# Fitting an antibody to a DUF3253 protein

The starting design is an antibody Fv whose heavy chain lies across a helical face of its target, a DUF3253 domain-containing protein from Fulvivirga sedimenti. Its light chain reaches over to the neighbouring strands and loops. Every structure and every effect on binding described here comes from computation, not experiment.

The target sequence: MIAADQIKSAILAMGKRKGLNSPFPLSDVAKELDPVNWEELMEPVNLVAEVLIMQGYIKKEGDFIALMVGKEKYP

The starting design: VH: EVKLVESGGGLGQPGGSLRLSCATSGFKFSTYPLNWARQPPGKALEWLGFIFDLLGDTTTEYSASVKGRFTISRDNSQGILYLQMNTLRAEDSATYYCARTSKLRFDYWGQGTSVTVSS VL: DVLMTQTPLSLPVSLGDQASISCRFSQSLEDDGFNDFREWYLQKSGQSPKLLIYKISNRASGVPDRFSGSGSGTDFTLKISRVEAEDLGVYYCFQRYRAQFTFGGGTKLEIK

The two are predicted to dock like this:
């Protein structure tokens, strides 16, 4: 079982690596966390992403996300 | 069906405390962010904060107006959302609502509970 | 802080009239095409708010098609093509930007 903190960290770390102008699909995060069973992670990854949107850390259009401006420096 | 019912409102004193509850039913409590908002008499709605528990982790956010004074918590076994209101001020007088977030919007609201903080 | 100006504050109408309510943000939001959390809520007397419109122009379930939303830039508008008695109440616009959740000041739709 993967913790929500691990999912949050993976999303934010990928956003930091990609930068503000390279949106990425949430499935890339799931595949990085579990390349074999990543489809089973999509529901919790989507839920964590929704919370990160509510907190103002990320933005989302369709299936693609990026960090919000100013959050690319988040540790 | 989906239902949210607030309770615990009443008369408070400046500097005092009150605890509000929001009883929920008709949905899987743990899969939705839950929010508090308030509305002073004759004034606009104000969002106060949300809580979301996922996979054993708890996330909260608060508006600047209540951060440090109010705490949102939840009892997952009973499906109850709480608002602990400390250091009450006269400007905290309002009707308090709980609301569920689904797909990043407030789709269901409770009927509200009234709080009056005497001056 | 993002402030929202909702106009008018009071909108007296006759049943069957068209009605238009507007909201404007105090500052330009980042326009990246990602965030469209502009919404409208209706609060009838003694009741809690009810979602009418989300993502600028999408009607919530059960909302009649006489309600429509539009918007661009810092502005968005709710229109009611033919006001019915059940439409009376206070309308609130709503926007979320980052962790700032903001309601407009409200528009009371009432009979002349």
């Amino acid at each position: 079982m993967i913790a929500a903190d691990q999912i949050k960290s993976a999303i934010l770390a990928m956003g930091k690596r990609k930068g503000l102008n390279s949106p990425f699909p949430l499935s890339d995060v799931a595949k990085e966390l579990d390349p074999v069973n990543w489809e089973e992670l999509m529901e919790p990854v989507n839920l964590v992403a929704e919370v990160l949107i509510m907190q103002g850390y990320i933005k989302k259009e369709g299936d693609f996300i990026a960090l919000m401006v100013g959050k690319e420096k988040y540790p | 069906e989906v239902k949210l019912v607030e309770s615990g409102g009443g008369l408070g004193q400046p500097g005092g405390s009150l605890r509000l509850s929001c009883a929920t039913s008709g949905f899987k409590f743990s899969t939705y962010p839950l929010n508090w908002a308030r509305q002073p008499p004759g004034k606009a709605l104000e969002w106060l904060g949300f809580i979301f528990d996922l996979l054993g982790d708890t996330t909260t956010e608060y508006s600047a107006s209540v951060k440090g004074r109010f705490t949102i918590s939840r009892d997952n076994s009973q499906g109850i959302l709480y608002l602990q209101m400390n250091t009450l001020r006269a400007e905290d007088s309002a009707t308090y609502y709980c609301a569920r977030t689904s797909k990043l919007r407030f789709d269901y609201w409770g009927q509200g509970t009234s709080v009056t903080v005497s001056s | 802080d993002v402030l929202m100006t909702q106009t008018p504050l009071s909108l007296p109408v006759s049943l069957g009239d068209q009605a238009s309510i507007s909201c404007r943000f105090s500052q330009s939001l980042e326009d990246d095409g990602f965030n469209d959390f502009r919404e409208w809520y209706l609060q009838k007397s003694g009741q809690s708010p009810k979602l009418l419109i989300y993502k600028i122009s999408n009607r919530a379930s059960g909302v009649p098609d006489r309600f429509s939303g539009s918007g661009s830039g810092t502005d968005f508008t709710l229109k009611i093509s033919r006001v019915e008695a059940e439409d009376l109440g206070v309308y609130y616009c709503f926007q979320r930007y980052r962790a700032q959740f903001t309601f407009g000041g409200g528009t009371k739709l009432e009979i002349k």

Binder residues carry H: for the heavy chain or L: for the light chain, and target residues have no prefix. Numbering runs sequentially along each chain and follows no antibody scheme.

At the centre, target M54 is surrounded by H:P33, H:F50, H:T101, H:L104 and L:F101. To one side, CDR-H2 covers A4, L47, V48 and V51; to the other, CDR-L1 meets the strand from K59 to E61. Each variant makes one substitution in the template, meaning the best design so far, and is compared with it.

## Around M54 and its flanks

H:T101, in CDR-H3, rests against M54. What does H:T101R do to target engagement? The prediction is far weaker engagement, and the template stays. The variant has no reliable pose, so its contacts are unknown, but a long, charged arginine plausibly fits poorly in the close, largely nonpolar surroundings of M54.

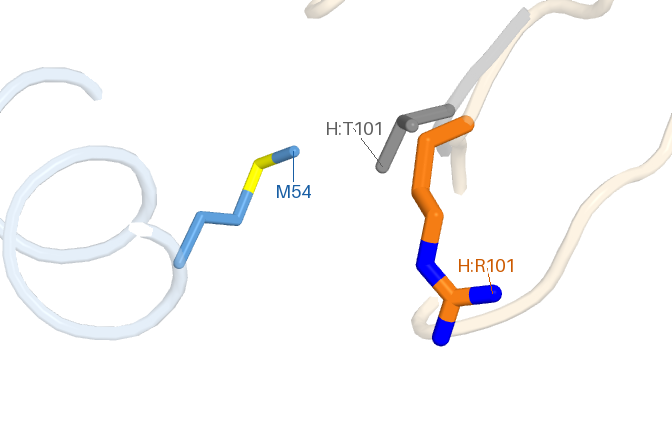
H:T101R is overlaid on the template's pose beside target M54, with the old side chain gray, the new one orange and the target blue. These views use one predicted model apiece and draw its polar contacts as dashes; the text follows the consensus of the predictions, so the two can differ.

L:F34, in CDR-L1, lies against P23, K59, K60 and E61. Does binding survive L:F34Y intact? Yes, it is predicted to be about the same, and the template is unchanged. Tyrosine keeps the strand contacts but loses P23, while H:T31 settles against L47. Either aromatic ring seems able to cover this strand.

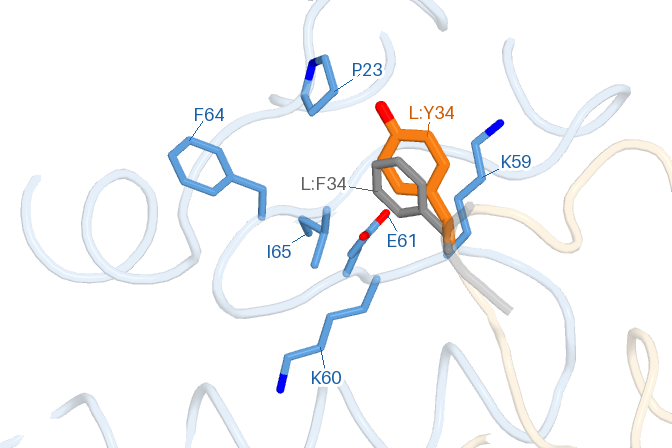
L:F34Y is shown with target P23, K59, K60 and E61.

H:F50, in CDR-H2, presses on V51 and M54. What verdict describes binding after H:F50Y? Decline, and the predicted drop is large, so phenylalanine stays. The variant cannot be placed with confidence. Tyrosine adds only a hydroxyl, which suggests that this hydrophobic spot lacks either the room or a hydrogen-bond partner for it.

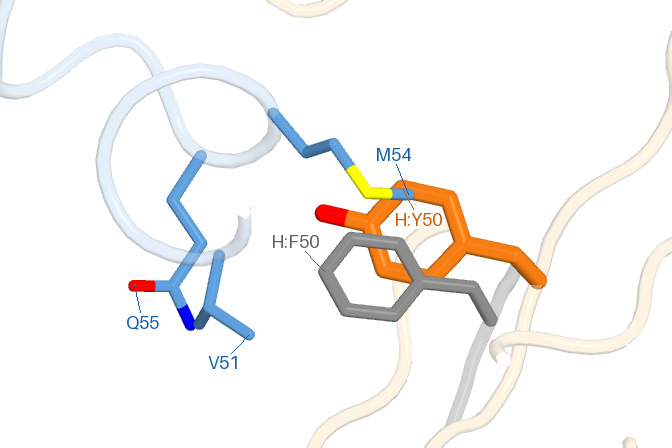
H:F50Y is shown with target V51, M54 and Q55.

Nearby, H:F52 spans L47 and V51. How does H:F52L affect engagement? It is predicted to be weaker, and the substitution is dropped. Leucine holds on to V51 but lets go of L47, probably because its shorter, branched side chain covers less of the helix.

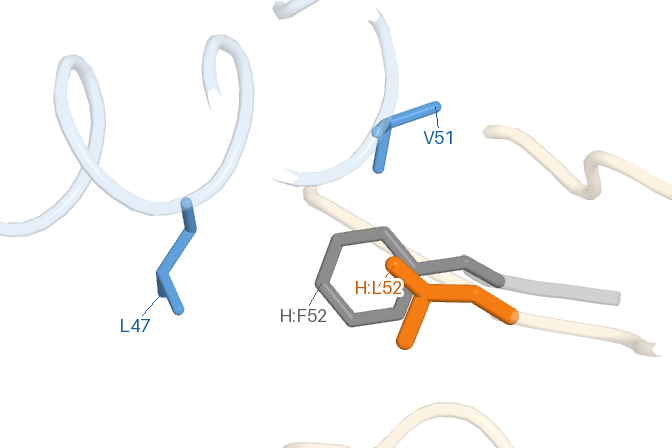
H:F52L is shown with target L47 and V51.

H:N35, in CDR-H1, only grazes M54. Does binding come through H:N35A intact? No, it is predicted to weaken, so asparagine remains. No dependable pose emerges, and so faint a contact hardly explains the loss. Asparagine may instead support the binder residues that enclose M54.

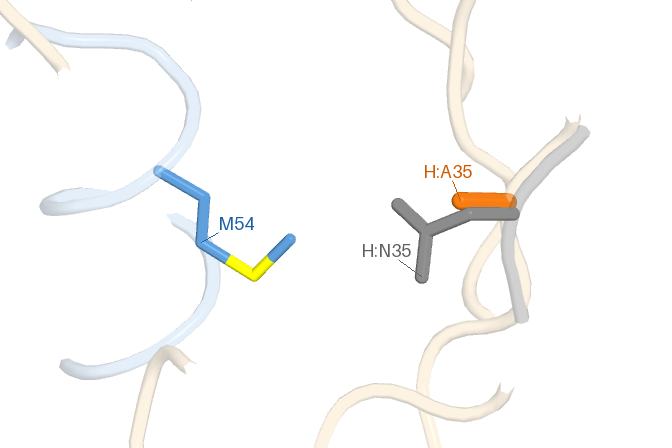
H:N35A is shown with target M54.

## The light-chain loops and the rim

L:F37, in CDR-L1, leans on I53. What change in binding follows L:F37W? None to speak of is predicted, and the template stands. Tryptophan leans on the same isoleucine, so the larger ring appears to fit without finding anything more to hold.

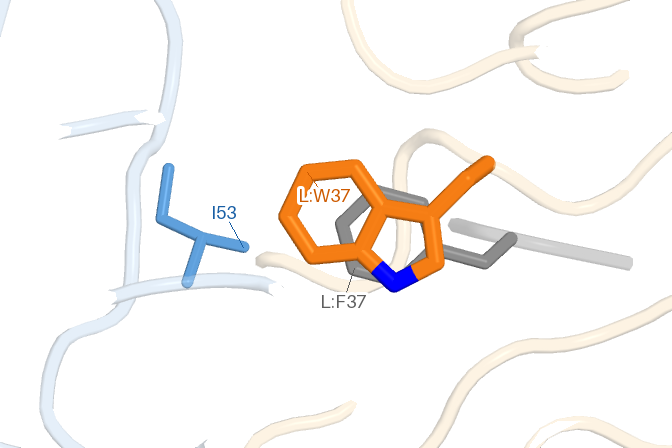
L:F37W is shown with target I53.

L:A99, in CDR-L3, sits against Q55. What does L:A99G mean for engagement? The prediction is stronger engagement, and this variant becomes the template. Glycine only brushes M54, Q55 and G56, so added contact does not explain the gain. Removing the methyl group may ease crowding or let the loop take a more comfortable backbone shape.

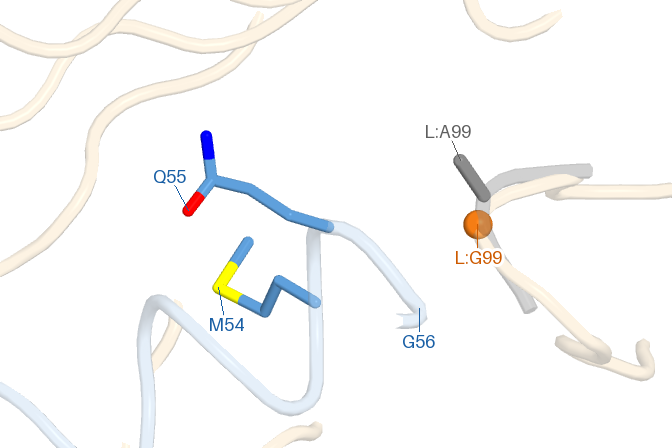
L:A99G is shown with target M54, Q55 and G56.

At the rim, H:T31 of CDR-H1 makes glancing contact with L47. Does binding hold up under H:T31K? Yes, at about the same computed level, and threonine is retained. Lysine forms a salt bridge with E43, but an exposed charge pair may earn little when water already serves both partners well.

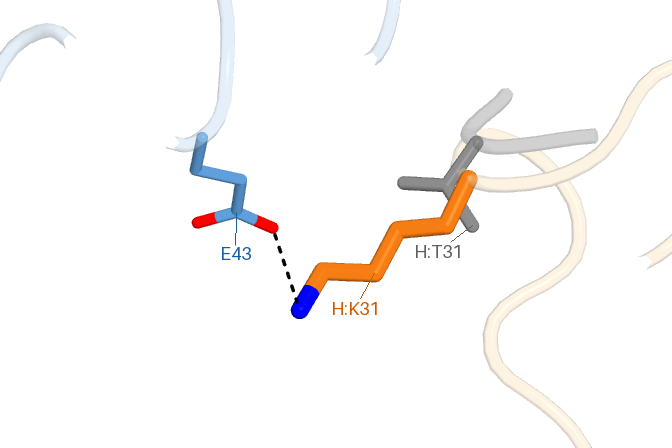
H:T31K is shown with target E43.

L:R96, in CDR-L3, hydrogen-bonds to the I53 backbone in the starting design, but in the current template it only skims I53 and M54. Which word sums up binding after L:R96I? Improvement, by prediction, and the substitution joins L:A99G in the template. Isoleucine just reaches I53, while H:F52 and H:L54 lose their packing against L47, and H:L55 loses A4. These contacts do not account for the gain. One possibility is that it helps to remove a poorly paired charge from beside a hydrophobic patch.

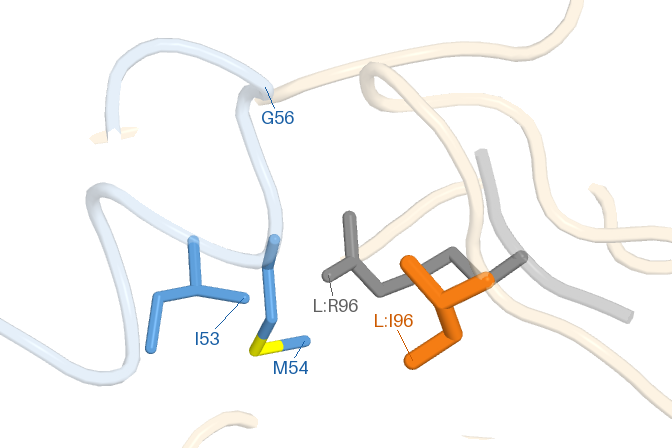
L:R96I is shown with target I53, M54 and G56.

L:E30, in CDR-L1, lies just within reach of K59, M68 and V69. What happens to engagement with L:E30L? Essentially no change is predicted, so glutamate stays. Leucine finds no lasting target contact, although H:L55 picks up A3 elsewhere. This edge position seems to contribute little with either side chain.

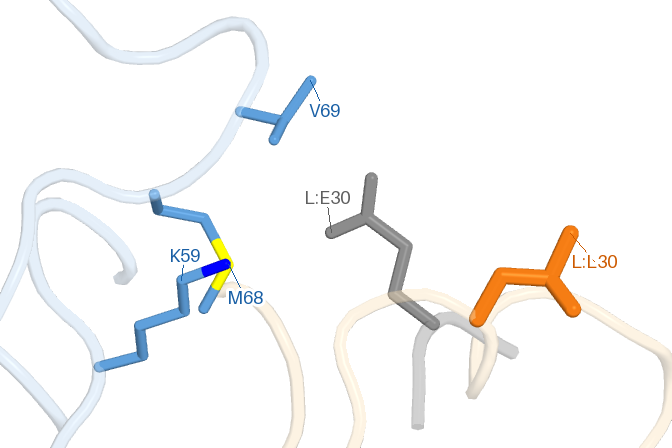
L:E30L is shown with target K59, M68 and V69.

## The heavy-chain loops along the helices

H:D57, in CDR-H2, touches A4 and hydrogen-bonds to the backbone of D5, which puts two negative charges close together. Does binding survive H:D57N? Yes, intact but no better by prediction, and the template keeps aspartate. Asparagine also hydrogen-bonds to D5 but no longer rests on A4. Relief from repulsion may be offset by that loss, or the repulsion may be mild to begin with.

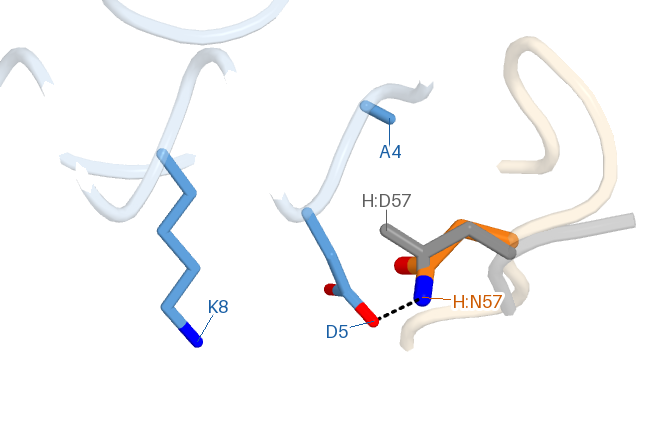
H:D57N is shown with target A4, D5 and K8.

In the current template, H:F52 rests on V51 alone. What, is the effect of H:F52M on binding? None, or nearly so, in the prediction, and phenylalanine stays. Methionine only grazes V51, while H:L54 gains L47, V48 and V51. Meanwhile H:F50 loses its packing with V51, H:D57 with A4 and H:T59 with Q55, so the shifts may cancel. Flexible methionine may allow a compensation that leucine does not, though the two are tested on different templates.

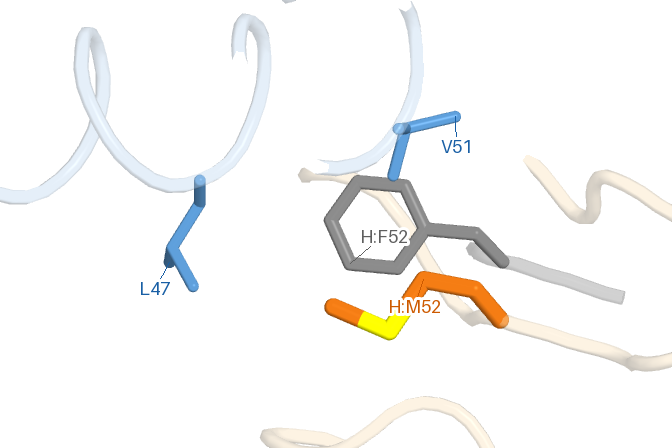
H:F52M is shown with target L47 and V51.

H:L54, also in CDR-H2, now sits against A4. How does engagement respond to H:L54P? It is expected to stay about level, and proline is not adopted. Proline contacts L47 and V51 instead; H:P33 and H:F52 gain E50, and H:L55 gains A4. However, H:F50 slips off V51 and H:L104 off E50, which looks like a redistribution of contact with no net benefit.

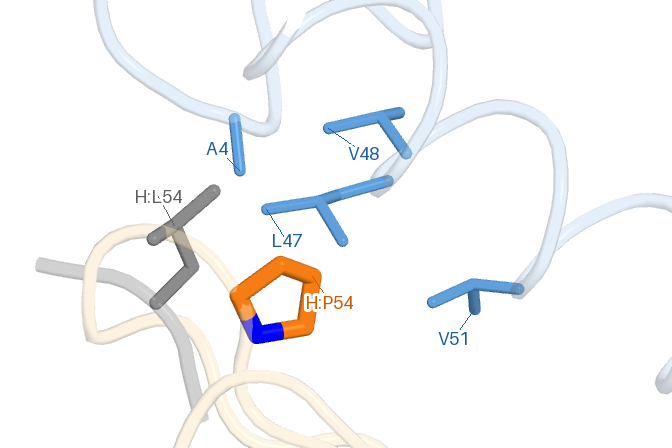
H:L54P is shown with target A4, L47, V48 and V51.

H:K103, in CDR-H3, has only a light touch on E50. Is binding preserved with H:K103R? Yes, modelled binding is much the same, and the template keeps lysine. Arginine is just as loosely associated with E50, though H:L54 gains P44. Exchanging one positive side chain for another apparently does little to tighten this pair.

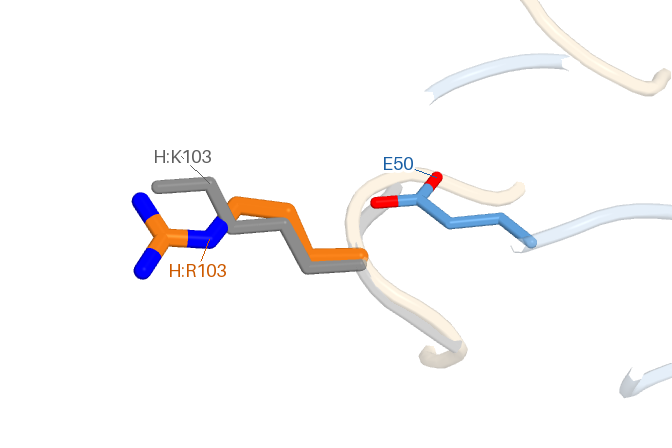
H:K103R is shown with target E50.

Back in CDR-H2, H:L54 still rests on A4 in the template. What verdict captures binding after H:L54F? Improvement is the prediction, and this variant becomes the template. Phenylalanine lies across P44, L47 and V48. Next door, H:L55 gains packing with A3 and A4 and a backbone-to-backbone hydrogen bond with A4, while H:D57 comes off A4. The broad ring probably fills this hydrophobic patch better than leucine or proline, and it may help seat the adjoining backbone.

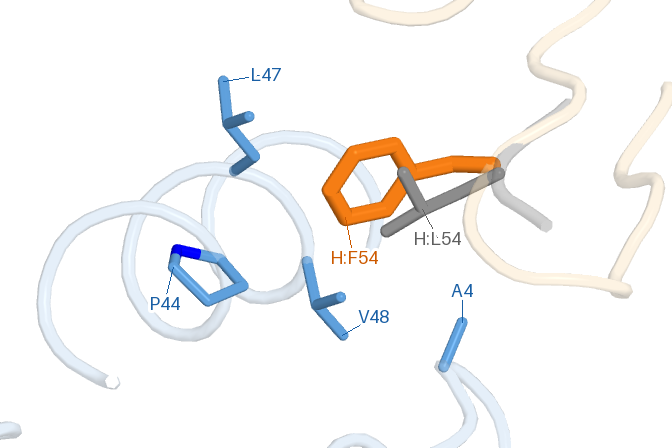
H:L54F is shown with target A4, P44, L47 and V48.

H:P33, in CDR-H1, sits directly against M54. What is the consequence of H:P33F for engagement? Far weaker engagement is predicted, so proline stays. Phenylalanine reaches E50, V51 and M54, but H:F50 loses V51. Although the new ring touches more of the target, it probably crowds the centre, and the loop may also miss proline's rigidity.

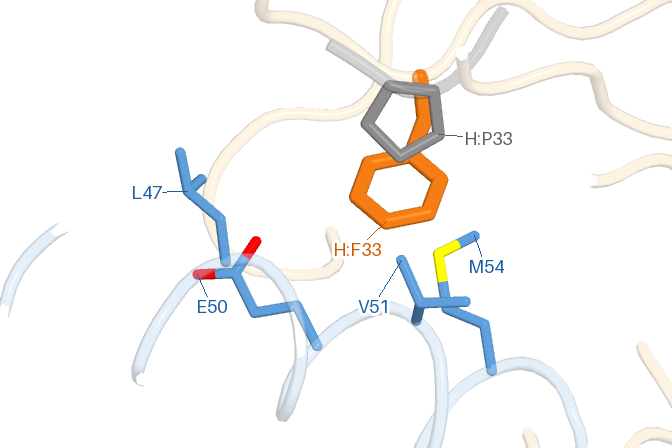
H:P33F is shown with target L47, E50, V51 and M54.

H:L55, in CDR-H2, covers A3 and A4 and shares a backbone hydrogen bond with A4. Does binding withstand H:L55G? Yes, it is predicted to be about unchanged, and the template keeps leucine. Glycine makes no persistent target contact, H:F54 trades V48 for A4, and H:F52 regains L47. H:D57 gives up a salt bridge with K8 and hydrogen-bonds to the A4 backbone. The loop seems able to make up for the missing side chain by rearranging.

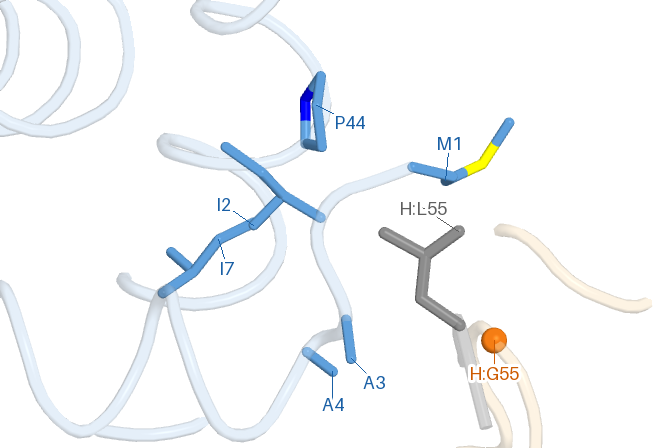
H:L55G is shown with target M1, I2, A3, A4, I7 and P44.

## The whole interface

The best design carries L:A99G, L:R96I and H:L54F. It is predicted to bind far better than the starting design, and its interface is modelled with confidence.

The final sequence: VH: EVKLVESGGGLGQPGGSLRLSCATSGFKFSTYPLNWARQPPGKALEWLGFIFDFLGDTTTEYSASVKGRFTISRDNSQGILYLQMNTLRAEDSATYYCARTSKLRFDYWGQGTSVTVSS VL: DVLMTQTPLSLPVSLGDQASISCRFSQSLEDDGFNDFREWYLQKSGQSPKLLIYKISNRASGVPDRFSGSGSGTDFTLKISRVEAEDLGVYYCFQIYRGQFTFGGGTKLEIK

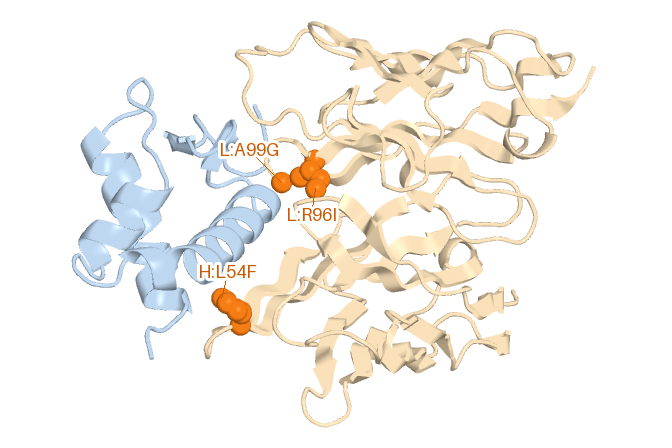
The final complex is shown with the target pale blue, the binder pale orange and the side chains that differ from the start as orange spheres.

The predictions favor a snug, mostly nonpolar enclosure for M54 and its neighbours V51 and I53. That means compact residues at H:33 and H:101, phenylalanine at H:50 and a retained H:N35, with the untested H:L104 and L:F101 completing the wall. Beside this centre, they prefer glycine to alanine at L:99 and isoleucine to arginine at L:96, even though neither replacement makes much contact.

Along the helix, they favor phenylalanine at H:54 over P44, L47 and V48, and phenylalanine or methionine at H:52. On the light-chain side, the aromatic rings tried at L:34 and L:37 serve about equally. Polar contacts border the final model, including H:D57 with K8, H:E61 with Q55 and L:D32 with K59, but none of the charge adjustments tried at the rim improves predicted binding.

What the predictions discourage is leucine at H:52, alanine at H:35 and, above all, extra bulk, charge or a hydroxyl in the heavy-chain residues that close around M54.